Biochemist: An arginine stands out at this site, near the start of a target helix and just past a glycine-rich loop. The target is an acylphosphatase from Lactobacillales: MKHLSINVDGLVQGVGFRYSTLQVAVELGVTGTVRNELDGSVSIEAEAPQKELYIFLNRVKSSPSPFGKVRKLDYTFSDDLQHYKKFTVIG

The starting design is a 90-residue minibinder: GEENLSLEERIERAVERFKRENPNLSPEIREFLENRRSFKSFVLSRIRALASREERFEIFEGFLKMLEKALKKGESPEIIRLGMEDYLGN

How do the two meet?

Structural biologist: That arginine is the target's R18. Binder helix 5 sits against it and its neighbours, helix 4 reaches target V15, Y19 and F67, and a binder loop covers target L11, Q13 and G14. Every structure and outcome here comes from computation, with nothing measured at the bench.

Biochemist: The starting design is the current lead. What do R48K and E58H do to it in the first trial?

Structural biologist: Predicted affinity decreases sharply. Binder R48 lies against target L11 and G14 and hydrogen-bonds to the G14 backbone, while binder E58 only grazes target F67. The variant cannot be placed reliably, so neither substitution can be singled out.

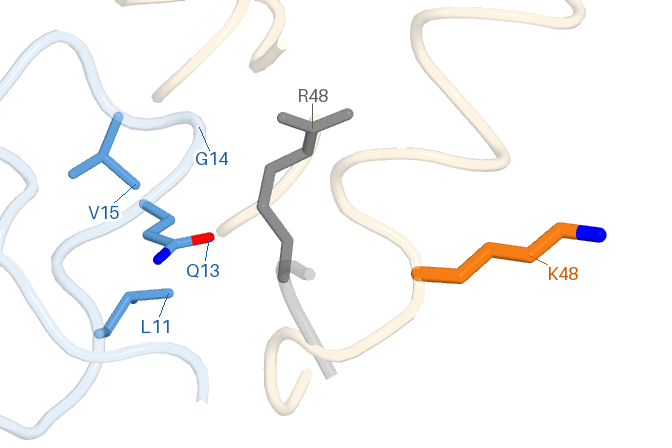
R48K overlaid on the earlier pose, with the old side chain gray, the new one orange and target L11, Q13, G14 and V15 blue. Only one of the repeated predictions is pictured each time, with dashes for its possible hydrogen bonds; the description keeps to bonds found in a majority of the models.

Biochemist: What about R48D with I79Q?

Structural biologist: The pair causes a large decrease in predicted affinity and leaves the binding mode uncertain. Aspartate reverses the loop residue's charge, and glutamine puts a polar group where binder I79, in helix 5, rests on target Y19. Either could be costly.

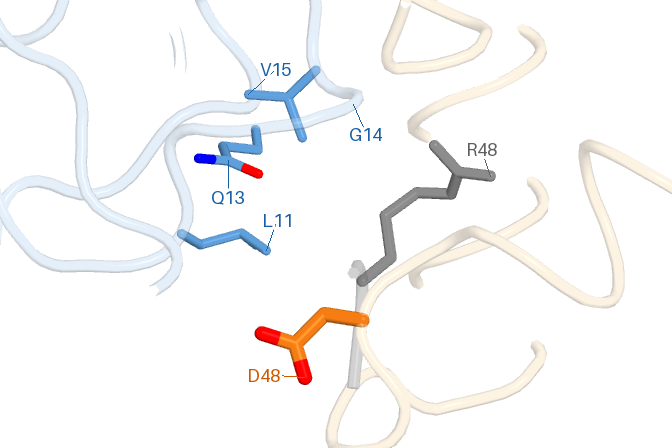
R48D beside target L11, Q13, G14 and V15.

Biochemist: And I59T with G83S?

Structural biologist: Predicted affinity falls steeply, and no dependable complex emerges. Binder I59 in helix 4 fits against target V15 and F67, a hydrophobic patch that may suit threonine poorly. Binder G83 skims target Y19, so serine might also cause crowding.

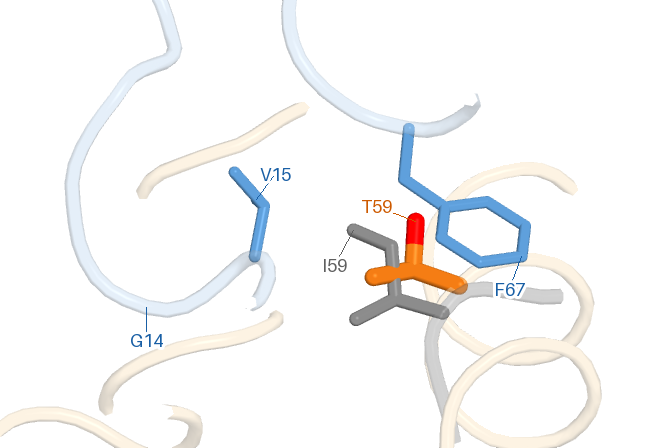
I59T overlaid on the earlier pose, with target G14, V15 and F67.

Biochemist: How does D86S fare?

Structural biologist: Predicted affinity increases greatly, making this the current lead. Binder D86 in helix 5 forms a salt bridge with target R18 and hydrogen-bonds to the backbone of F17, R18 and Y19. Serine gives up the salt bridge and the packing against R18, but keeps those hydrogen bonds and adds backbone-to-backbone bonds with target V15 and G16. The backbone of binder E85 also gains a bond to R18. The smaller side chain probably lets the helix end settle closer to the target loop.

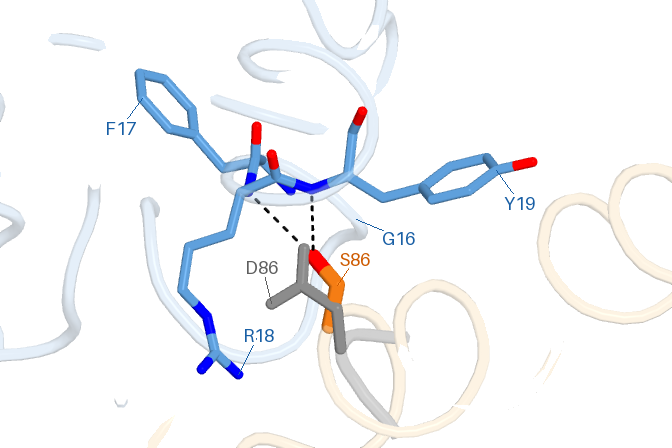
D86S with target G16, F17, R18 and Y19.

Biochemist: With S86 in place, what comes of V43I and E61L?

Structural biologist: Predicted affinity increases, and both substitutions join the current lead. Neither binder position, in helices 3 and 4 respectively, touches the target consistently before or after. Binder S86 gains a hydrogen bond to the target G16 backbone, which suggests an indirect adjustment, but the contacts don't show which substitution is responsible.

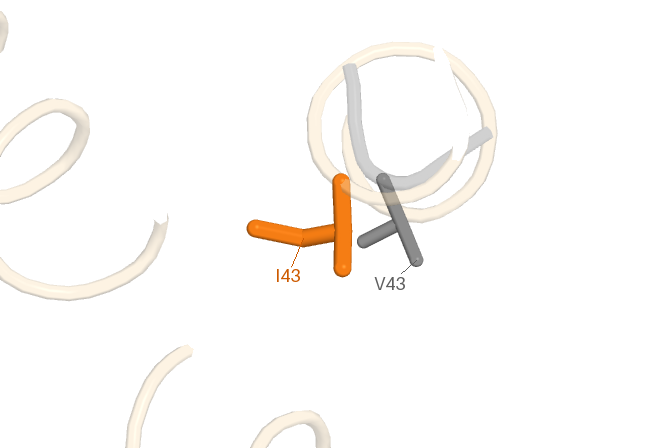
V43I, with no target residue near enough to draw.

Biochemist: What does I47L do?

Structural biologist: It decreases predicted affinity substantially. In the binder loop, I47 nestles against target Q13 and G14, whereas leucine only brushes that stretch. Binder R48 also loses its packing and hydrogen bond with G14, and binder L50 leaves target G10. Isoleucine's branching near the backbone may hold this loop in shape.

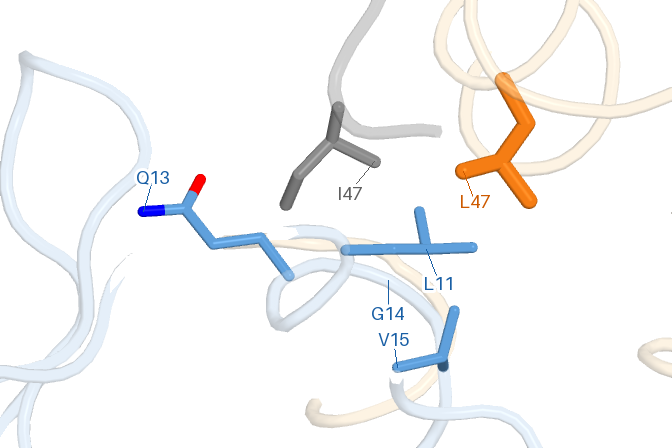
I47L with the old binder overlaid on the new pose, near target L11, Q13, G14 and V15.

Biochemist: How about A70V together with E85T?

Structural biologist: The result is a large drop in predicted affinity, with no trustworthy placement. Binder A70 in helix 4 lightly touches target Y19, and E85 bonds to target R18 through its backbone. Both replacements are beta-branched and could strain their helices, though their effects aren't separable.

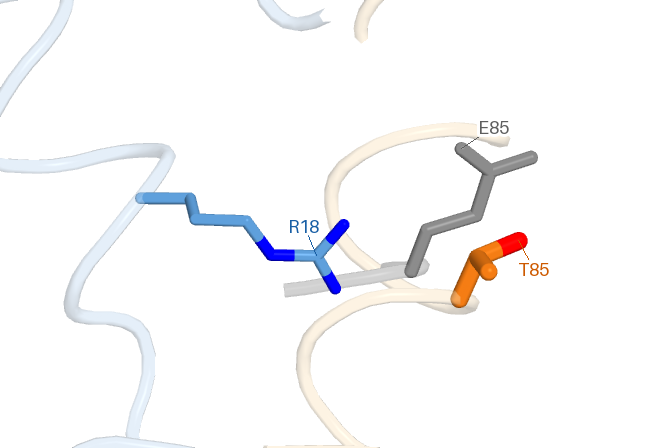
E85T overlaid on the earlier pose, beside target R18.

Biochemist: What happens with Y87Q?

Structural biologist: Predicted affinity decreases greatly. Binder Y87 in helix 5 lies across target V15, G16 and F67. The variant's position is unresolved, but a flexible, polar glutamine is probably a poor replacement for a broad ring on this nonpolar surface.

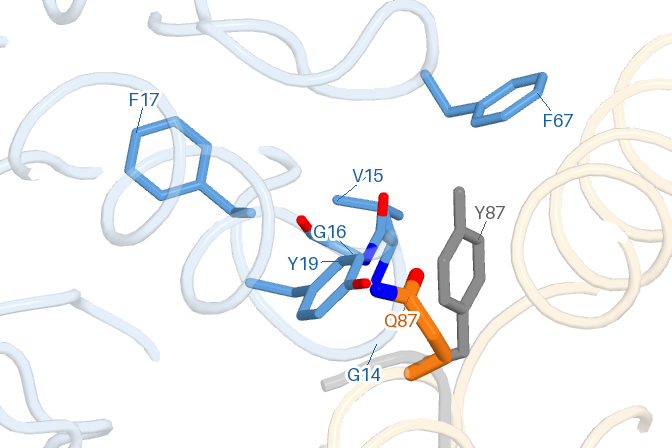
Y87Q overlaid on the earlier pose, with target residues including V15, G16 and F67.

Biochemist: And the trial combining I79L and S86Y?

Structural biologist: It lowers predicted affinity sharply and yields no convincing complex. Binder S86 sits against the target backbone from V15 to Y19, where tyrosine is unlikely to fit. Leucine could also disturb binder position 79's contact with target Y19.

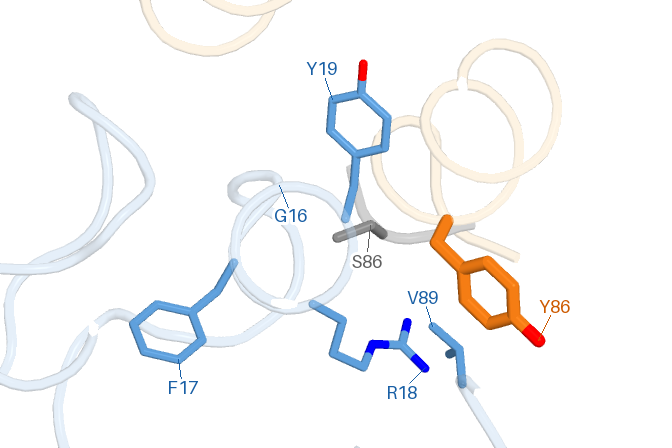
S86Y with target G16, F17, R18, Y19 and V89.

Biochemist: What does R48K do by itself?

Structural biologist: Predicted affinity drops by a wide margin. Lysine keeps the positive charge but makes no lasting target contact. Binder L50 also comes away from target G10 and R71, and S86 loses its added bond to the G16 backbone. Charge alone seems insufficient; arginine's reach and flat, hydrogen-bonding guanidinium group probably matter.

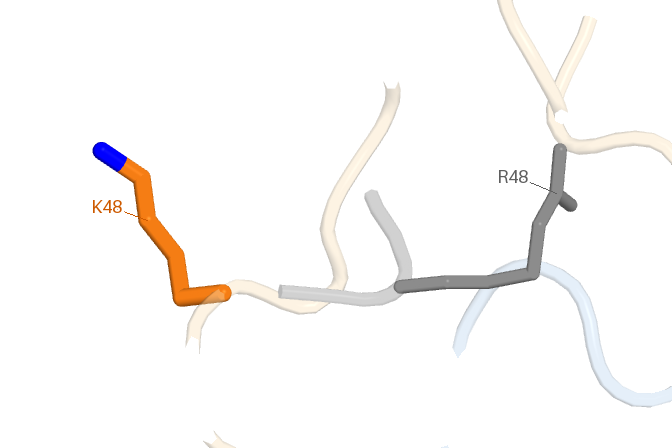
R48K with the old binder overlaid on the new pose and no target residue near enough to draw.

Biochemist: What about R48T with S86E?

Structural biologist: Together they decrease predicted affinity heavily, and the binder has no well-defined position. Threonine is probably too short to replace arginine at target L11 and G14. Glutamate might seem a partner for target R18, but it could crowd the backbone that serine bonds to. Either substitution may account for the loss.

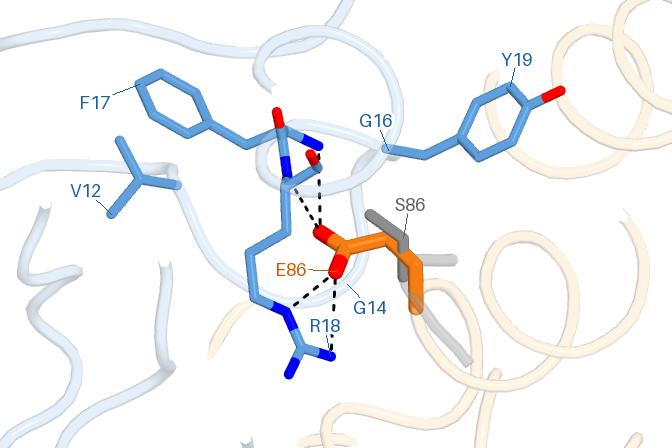
S86E with target V12, G14, G16, F17, R18 and Y19.

Biochemist: And R48Q with A51M?

Structural biologist: Predicted affinity is far lower, with no reliable arrangement to inspect. In the current lead, both binder loop residues rest on target L11. Glutamine can hydrogen-bond but is shorter than arginine, while methionine adds bulk where alanine fits, so both are plausible causes.

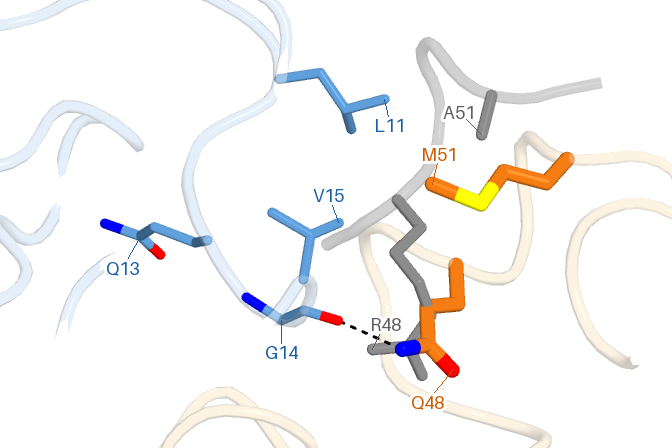
R48Q and A51M beside target L11, Q13, G14 and V15.

Biochemist: How does Y87F compare with the current lead?

Structural biologist: It brings a large decrease in predicted affinity. Yet phenylalanine still meets target V15, G16 and F67, so the contacts don't explain the result. The missing hydroxyl appears to matter, although no specific partner for it is evident.

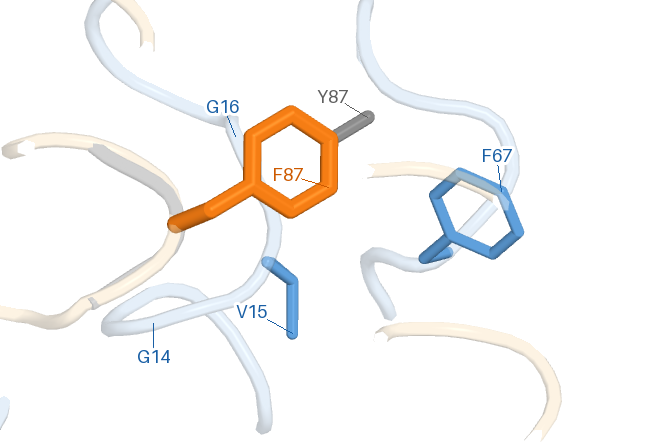
Y87F with target G14, V15, G16 and F67.

Biochemist: What is the effect of I79F?

Structural biologist: Predicted affinity decreases steeply, and the docking becomes uncertain. Binder I79 offers target Y19 a compact aliphatic surface. Phenylalanine is hydrophobic too, so its larger, rigid shape is the likelier problem.

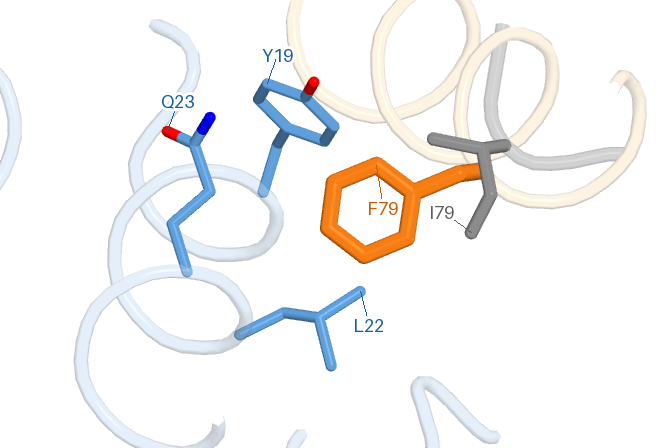
I79F near target Y19, L22 and Q23.

Biochemist: And Y87N?

Structural biologist: There is a major loss of predicted affinity, without a credible bound structure. Asparagine is short and polar, and presumably cannot cover target V15, G16 and F67. Taken with glutamine and phenylalanine, it suggests that neither a polar group nor a ring alone replaces tyrosine.

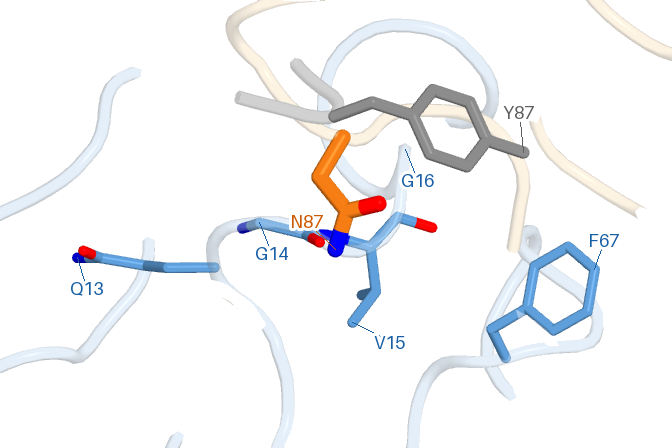
Y87N overlaid on the earlier pose, with target Q13, G14, V15, G16 and F67.

Biochemist: What follows from R48L?

Structural biologist: Predicted affinity falls a long way. Leucine has no side-chain donor for the target G14 backbone and makes only glancing contact nearby. Binder I47 loses G14, and binder L50 loses target G10 and L11. As with lysine, the neighbouring losses suggest that arginine anchors the loop.

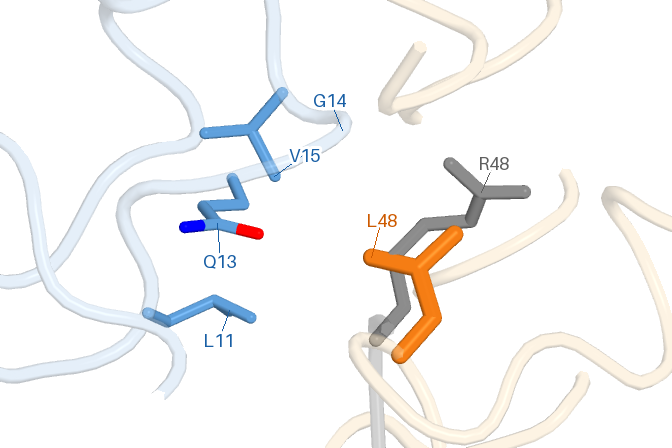
R48L beside target L11, Q13, G14 and V15.

Biochemist: How does A70M turn out?

Structural biologist: It decreases predicted affinity greatly, leaving the complex poorly defined. Binder A70 has only marginal contact with target Y19, so lost packing explains little. There may simply be no room for a longer side chain.

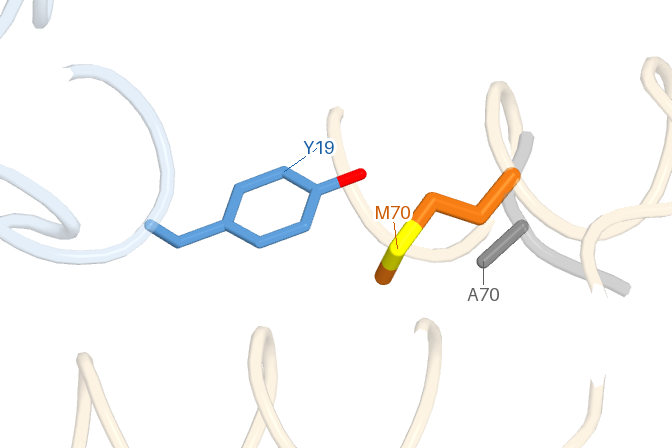
A70M next to target Y19.

Biochemist: What about E58R paired with Y87F?

Structural biologist: Predicted affinity is much lower than for the current lead. Binder position 58 still just grazes target F67, and F87 keeps tyrosine's packing partners, but binder L50 loses target R71. Y87F alone already causes a large decrease, so this says little about E58R.

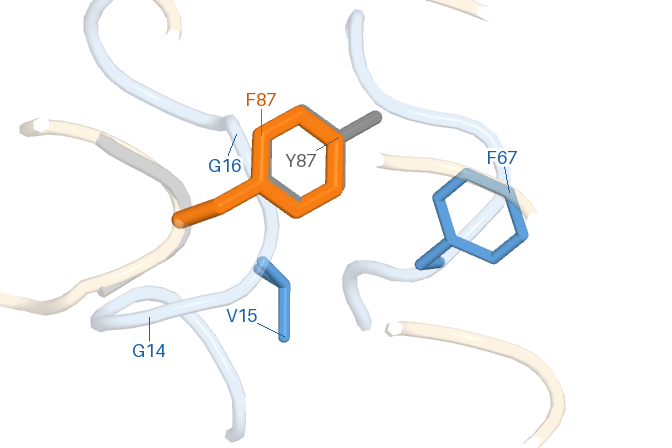
Y87F against target G14, V15, G16 and F67.

Biochemist: Which design comes out best overall?

Structural biologist: The one carrying V43I, E61L and D86S, with a confidently modelled interface and far higher predicted affinity than the start: GEENLSLEERIERAVERFKRENPNLSPEIREFLENRRSFKSFILSRIRALASREERFEIFLGFLKMLEKALKKGESPEIIRLGMESYLGN

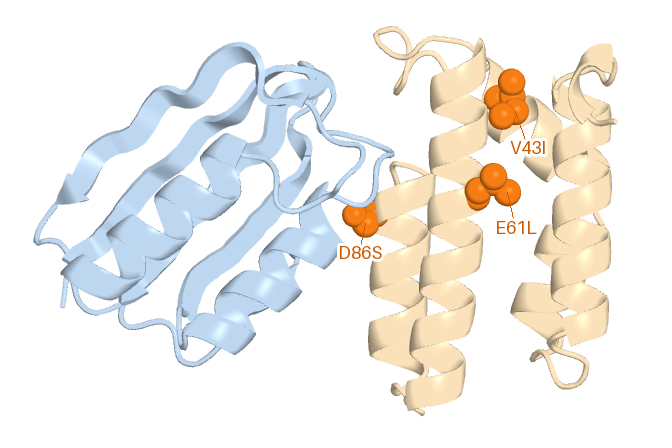
The final complex, with the target pale blue, the binder pale orange and the V43I, E61L and D86S side chains as orange spheres.

Biochemist: So what does this target want from a binder?

Structural biologist: The predictions favor a close fit to the target backbone from G14 to Y19. At binder position 86, that means a small, hydrogen-bonding serine, even at the cost of a salt bridge to target R18. In the binder loop, they favor isoleucine at 47 against target Q13 and G14, and arginine at 48 bonding to the G14 backbone. Position 87 does best as tyrosine, spread over target V15, G16 and F67.

Nonpolar binder residues surround this core: L50 and A51 on target L11, I59 on V15 and F67, M66 and I79 on Y19, and L82 on V89. Binder E55 pairs with target K69, although most of these outer contacts are not tested individually. Binder I43 and L61 are favored as a pair, without steady target contact.

The predictions argue against extra bulk at binder positions 70 and 79, and probably at 86, where tyrosine and glutamate appear only alongside other substitutions. They also warn against assuming that similar side chains are interchangeable here, since I47L, R48K and Y87F each sharply decrease predicted affinity on their own.